# Editing a minibinder against a Photobacterium monooxygenase

The target is an antibiotic biosynthesis monooxygenase from Photobacterium.

Target sequence: MIYLLAEIKANSHCIEKAKALLESLIAPTHLEAGCESYKLFADQNEAGLFVMQEVWLSQAHLDAHLESAHFLNFLTTADEYKLFEYVKLRPMNLVG

Starting binder: NGSRVMSAPAFMLEVLLRSSGKEVIRLLRMVLPGEDLEEKFRLIEELARRGEFREAMREAIRRAKEKYGEKPSVRQVLEEVLKVVEERRRQ

Co-folded model of the target and the binder:
């Protein structure tokens, strides 16, 4: 199992567009082999800070996700419209 | 631990660097629609088959940074991919 928290900060002038684009990943990602969880959270205190909570059966499944058509479309759209400031990837261990 | 903060452009470049020839062909169709790139797609597939495509992508990223700065766009990187694969054509 791969447990990942992806923290993604939207640029301040495009928070709603950034949120909508992140939301667009959810349905197609749930159809991928090895997707055990894929949920979008917004931080309660920092505007434009999102977290994608992800669980993948293996590293190979996560690698396939990053190469998927829907992820590549997300990447190109995000780049074209300058939607995000930074990404912080936090691989995690399950403790409980 | 494996935690790291990256600017959004840096994250994009890491995804592109890991992308296979197949994924880059998909990106080219999305970003450069209406261009006749079928010969370039064949060159990409040949380099990928020989295990040479990642180095070509690395070189394309280097050229895009040299021309456009540390934050080149996806389009700018892909345009350099086309030049690099053409230069690495084998007879």
């Amino acid at each position: 199992m791969i447990y990942l928290l992806a923290e993604i900060k939207a640029n301040s002038h495009c928070i709603e567009k950034a949120k909508a684009l992140l939301e667009s990943l959810i349905a197609p990602t749930h159809l991928e082999a090895g997707c055990e969880s894929y949920k979008l959270f917004a931080d309660q205190n920092e505007a434009g800070l999102f977290v994608m909570q992800e669980v993948w059966l293996s590293q190979a499944h996560l690698d396939a996700h990053l190469e998927s058509a829907h992820f590549l479309n997300f990447l190109t759209t995000a780049d074209e419209y300058k939607l995000f400031e930074y990404v912080k990837l936090r691989p995690m261990n399950l403790v409980g | 631990n494996g935690s790291r903060v990256m600017s959004a452009p840096a994250f994009m470049l890491e995804v592109l660097l890991r992308s296979s020839g197949k994924e880059v062909i998909r990106l080219l169709r999305m970003v450069l629609p209406g261009e006749d790139l079928e010969e370039k797609f064949r060159l990409i597939e040949e380099l990928a088959r020989r295990g040479e495509f990642r180095e070509a992508m690395r070189e394309a990223i280097r050229r895009a940074k040299e021309k456009y700065g540390e934050k080149p766009s996806v389009r700018q990187v892909l345009e350099e991919v086309l030049k690099v694969v053409e230069e690495r054509r084998r007879q």

All structures and binding outcomes here are computed predictions, not measurements.

## R26K

Binder Arg26 hydrogen-bonds to the backbone of target Glu67 and rests against Ala69. What happens when it becomes lysine?

Predicted binding is essentially unchanged, so the starting binder remains the parent, the best design so far and the base for further edits. Lys26 trades both contacts for one with target Leu72, which suggests that the hydrogen bond is dispensable.

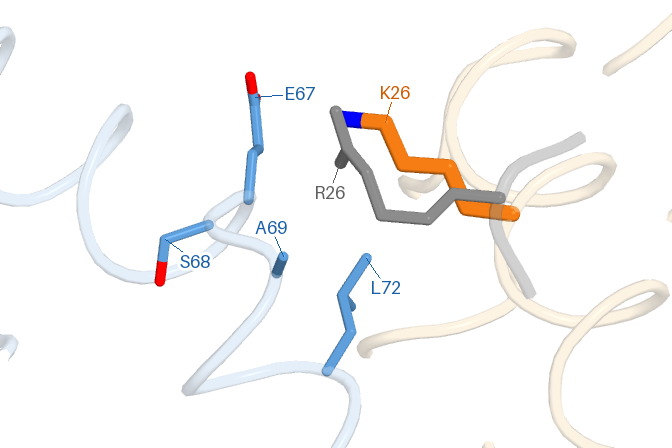
R26K with target Glu67, Ser68, Ala69 and Leu72, showing the old side chain in gray, the new one in orange and target residues in blue. Dashes in these pictures mark polar contacts in a single prediction; the description keeps to bonds found in a majority of the models.

## R18A

Binder Arg18 forms a salt bridge with target Asp63. How does alanine fare in its place?

The design underperforms badly in silico and is set aside. Ala18 only grazes target Glu67. The missing salt bridge is a tempting explanation, but R26K also loses it at no evident cost, so arginine may contribute something the contacts do not reveal.

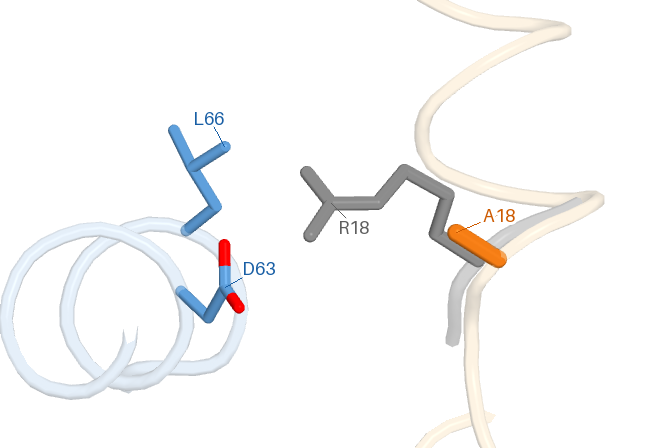
R18A with target Asp63 and Leu66.

## A8R

Binder Ala8, in the first helix, touches target Phe84 and shares a backbone hydrogen bond with Glu85. What does arginine do here?

The calculation strongly disfavors it, and Ala8 stays. The binder cannot be placed reliably on the target, so its new contacts are unknown. A long, charged side chain may be a poor match for the nonpolar surface around Phe84.

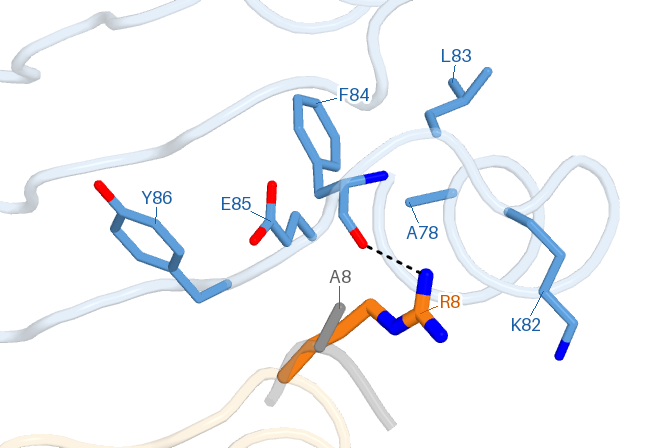
A8R with target Ala78, Lys82, Leu83, Phe84, Glu85 and Tyr86.

## R26N

What if binder Arg26, which reaches target Glu67 and Ala69 from the second helix, becomes a short, neutral asparagine?

Predicted binding stays about level, and the parent is kept. Asn26 makes no consistent contact with the target, another sign that little depends on this side chain.

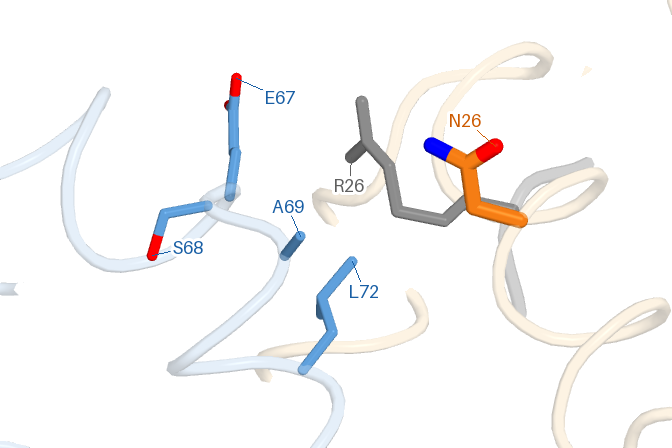
R26N with target Glu67, Ser68, Ala69 and Leu72.

## M6W

Met6 lies in the binder's strand, its backbone hydrogen-bonded to that of target Val87. How does tryptophan compare?

The calculation has no real preference, so Met6 remains. Trp6 keeps the backbone bond and adds contact with target Leu89, while binder Val5 loses target Tyr86 and binder Arg18 loses its salt bridge. The changes may offset one another, or the backbone pairing may be what matters here.

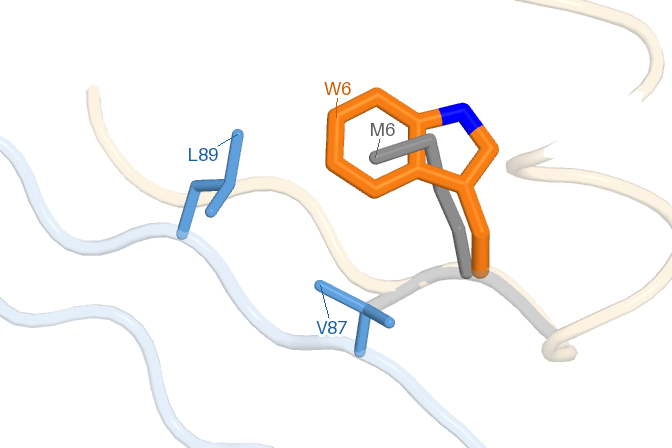
M6W with target Val87 and Leu89.

## R18Y

Suppose binder Arg18, the first helix's partner for target Asp63, becomes tyrosine. What follows?

Predicted binding is sharply reduced, and the edit is dropped. No dependable arrangement of the complex emerges, leaving no contacts to interpret. Since neither a small residue nor a large aromatic one substitutes, arginine's charge or flexible reach may matter.

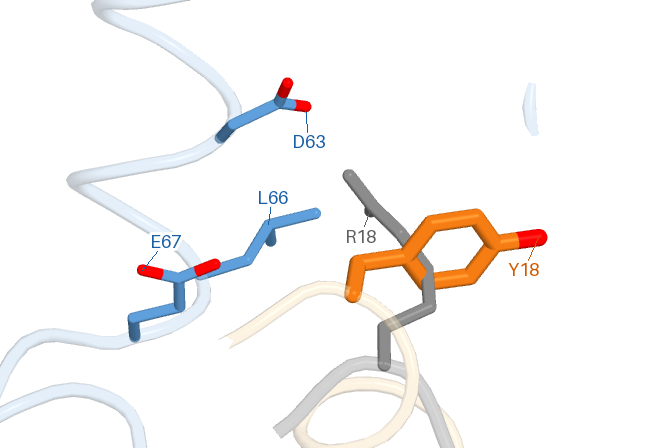
R18Y laid onto the parent's pose, with target Asp63, Leu66 and Glu67.

## V74L

Val74, in the binder's fifth helix, touches target Asp79 and hydrogen-bonds to it through the binder's backbone. What comes of lengthening it to leucine?

This design far outperforms the parent in silico and takes its place. Leu74 preserves both interactions with Asp79 and also reaches target Thr76, as binder Met30 now does. The extra carbon probably lets the side chain fill space against the target helix that valine leaves open.

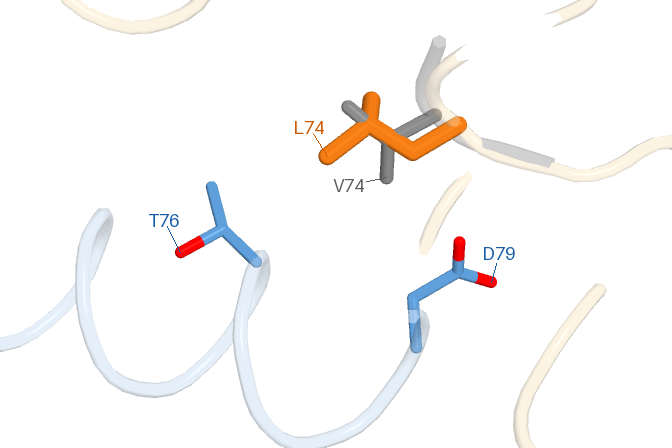
V74L with target Thr76 and Asp79.

## A8F

Binder Ala8 offers target Phe84 a methyl group and bonds to the backbone of Glu85. How does phenylalanine behave there?

Predicted binding is improved, making V74L+A8F the parent. Phe8 keeps the backbone bond and settles among target Ile8, Phe74, Ala78, Phe84 and Val87. Burying a ring in this hydrophobic pocket likely outweighs the contact lost between binder Met12 and target Leu75. The same chemistry could explain why arginine fares poorly here.

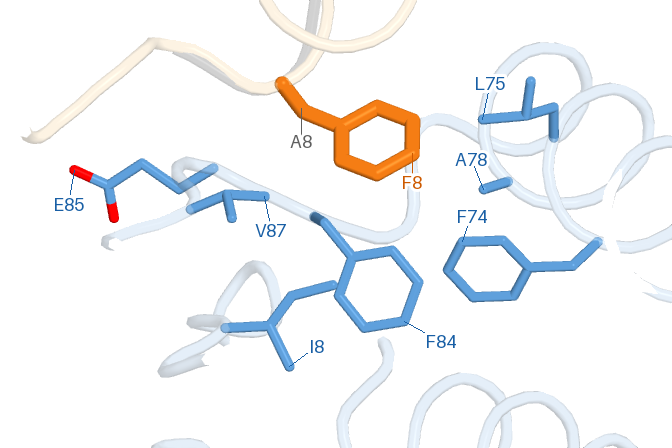
A8F with target Ile8, Phe74, Leu75, Ala78, Phe84, Glu85 and Val87.

## S7N

Ser7, in the binder's strand, only brushes target Glu85 and Tyr86. What is the effect of asparagine?

The design roughly matches the parent in silico and is not carried forward. Asn7 skims the same two residues, so neither polar side chain appears to contribute much.

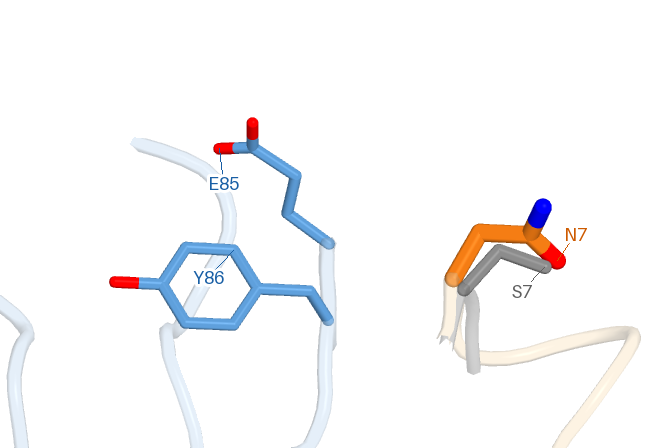
S7N with target Glu85 and Tyr86.

## R4K

In the parent, binder Arg4 has only glancing contact with target Val87, Lys88 and Leu89. What happens with lysine at this strand position?

The edit leaves predicted binding about the same, and Arg4 stays. Lys4 retains the positive charge and the same faint contacts, which probably makes the two interchangeable.

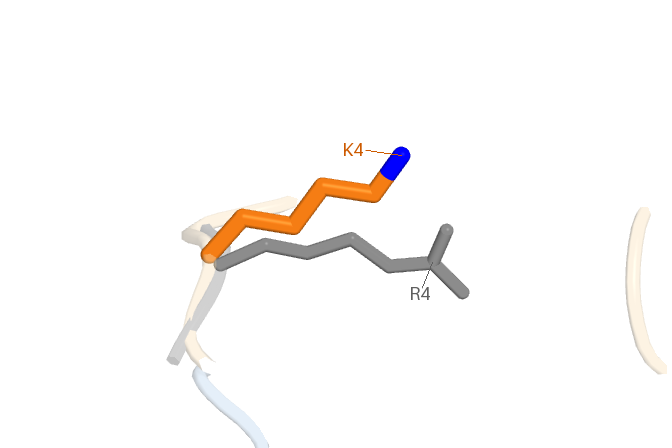
R4K, with no target residue near enough to be drawn.

## M30K

Met30, in the binder's second helix, lies against target Asn73 and Thr76. How does lysine do beside these polar residues?

It is disfavored by the calculation, and the parent stands. Lys30 keeps both contacts and even adds a hydrogen bond to Asn73. That bond may not repay the cost of partly removing a charged group from water.

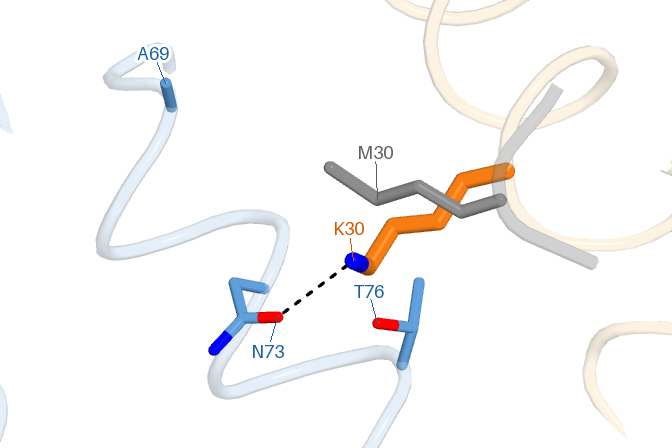
M30K with target Ala69, Asn73 and Thr76.

## N1M

Asn1, at the binder's amino terminus, scarcely meets target Pro91. What does methionine change?

Predicted binding is effectively unchanged, so Asn1 is retained. Met1 has equally little contact with Pro91, and a hydrophobic side chain presumably gains nothing without a surface to cover.

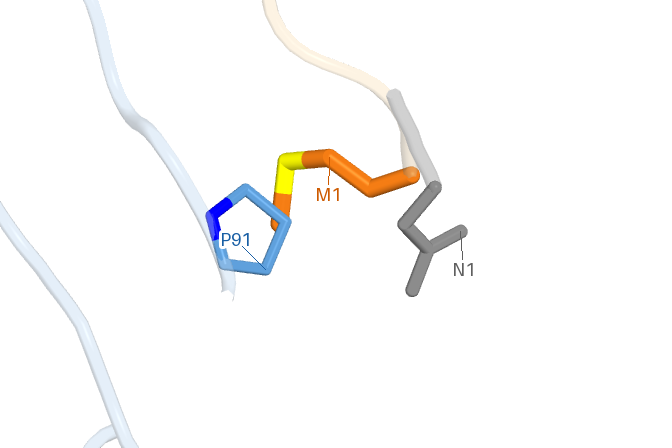
N1M with target Pro91.

## M30L

What if binder Met30, next to target Asn73 and Thr76, is replaced by leucine?

The calculation favors neither design, and methionine stays. Leu30 contacts the same pair. Taken with M30K, this suggests that the position suits a nonpolar side chain of about this size, with some freedom in shape.

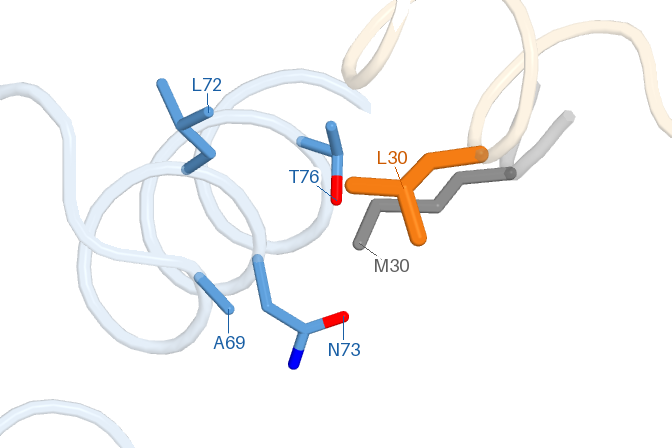
M30L with target Ala69, Leu72, Asn73 and Thr76.

## L27A

Binder Leu27, in the second helix, sits against target Leu72. What is the result of shortening it to alanine?

The design underperforms the parent in silico by a wide margin and is discarded. Ala27 hardly reaches Leu72. The two leucines likely form an important hydrophobic contact that a methyl group is too short to maintain.

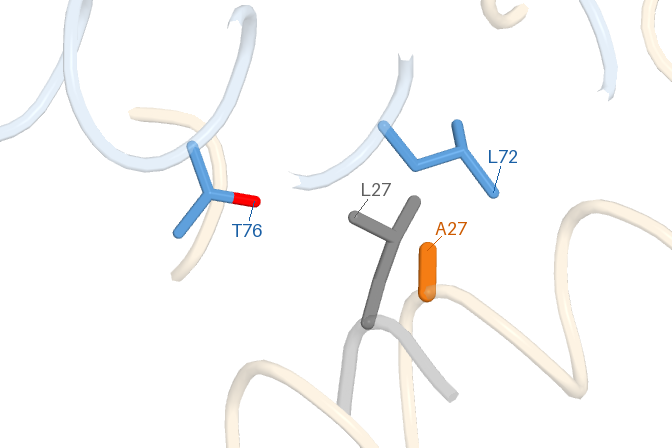
L27A with target Leu72 and Thr76.

## E23A

One turn away, binder Glu23 contacts target Leu72 and Glu67, its negative charge close to that of Glu67. How does alanine fare here?

The calculation favors the edit, and V74L+A8F+E23A becomes the parent. Ala23 still touches Glu67, which gains hydrogen bonds from the backbone and side chain of binder Ser20. At target Leu75, binder Met12 takes over from Val15. Removing the carboxylate probably relieves repulsion and lets the Ser20 loop engage.

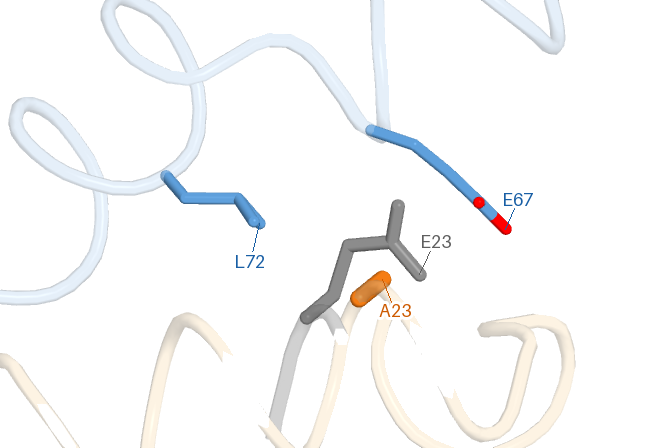
E23A with target Glu67 and Leu72.

## L74R

Binder Leu74 contacts target Thr76 and Asp79, with a backbone hydrogen bond to the latter. What does arginine do next to this acidic residue?

Predicted binding is greatly reduced, so Leu74 is kept. Arg74 touches Thr76 but forms no salt bridge and loses both interactions with Asp79. Binder Met30 and Val31 also part from Thr76, and binder Phe8 from target Leu75, although binder Val15 regains Leu75. The long, charged side chain seems to unsettle packing along the target helix.

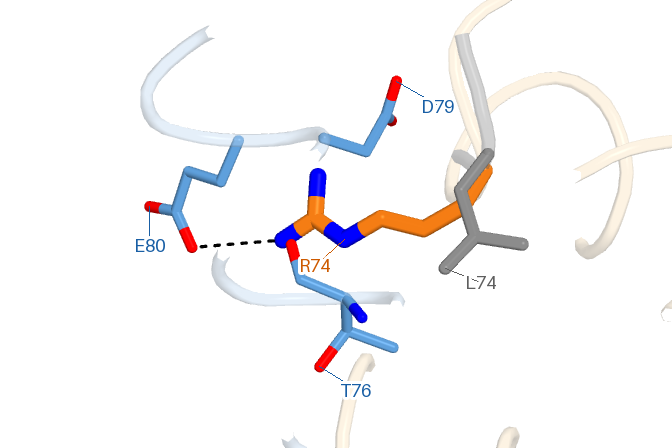
L74R with target Thr76, Asp79 and Glu80.

## F8P

In the parent, binder Phe8 lies among target Phe74, Leu75, Ala78, Phe84 and Val87 and bonds to the backbone of Glu85. How does proline compare?

It underperforms in silico, and Phe8 remains. Pro8 touches only Phe84 and Glu85, and the backbone bond disappears, though binder Phe11 picks up target Leu75. Proline has no amide hydrogen to donate and fills less of the pocket, and both probably contribute.

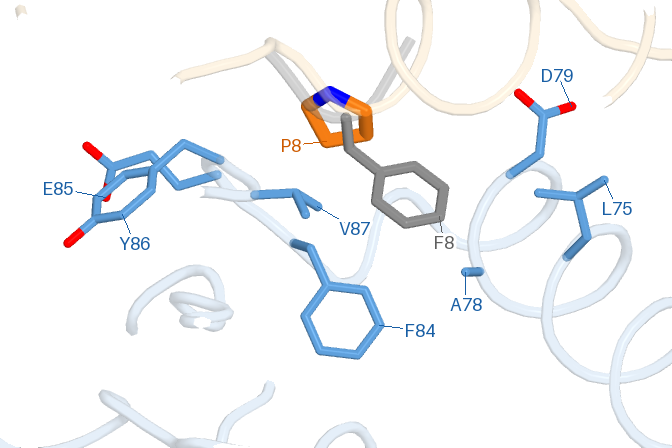
F8P with target Leu75, Ala78, Asp79, Phe84, Glu85, Tyr86 and Val87.

## V74L+A8F+E23A

The best design overall is V74L+A8F+E23A, which far outperforms the starting binder in silico and has a confidently predicted interface.

Its sequence: NGSRVMSFPAFMLEVLLRSSGKAVIRLLRMVLPGEDLEEKFRLIEELARRGEFREAMREAIRRAKEKYGEKPSLRQVLEEVLKVVEERRRQ

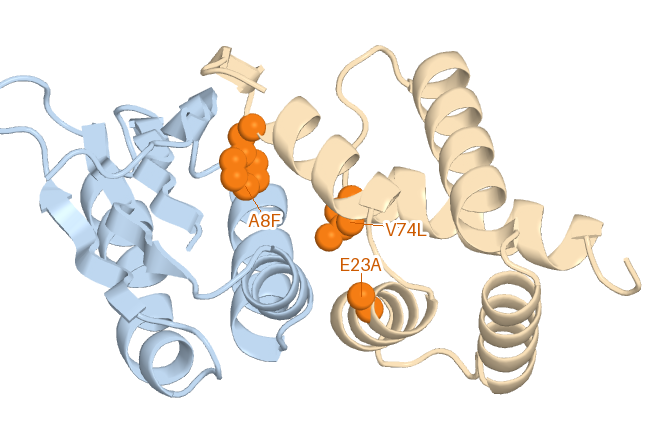
The whole final complex, with the target in pale blue, the binder in pale orange and side chains that differ from the start as orange spheres.

What does this target want from a binder?

The predictions favor backbone pairing with the target's strand, combined with nonpolar packing along its helix. Binder positions 6 and 8 supply the backbone hydrogen bonds to target Val87 and Glu85. Of the residues tried at position 8, phenylalanine does best, apparently by filling the pocket around target Phe74, Ala78 and Phe84.

Along the helix, the calculation favors leucine at binder position 27 against target Leu72, leucine at 74 against target Thr76 and Asp79, and methionine or leucine at 30 against target Asn73 and Thr76. Near target Glu67, it prefers a small, neutral alanine to glutamate at binder position 23. It also favors keeping binder Arg18, although that residue's salt bridge is absent from the final interface. Binder positions 1, 4, 6, 7 and 26 tolerate the edits tried without benefiting from them.

The predictions argue against positive charge at binder positions 8, 30 and 74, even where a polar or acidic partner is nearby. They likewise disfavor proline at 8, an acid at 23, and a side chain at 27 too short to reach target Leu72.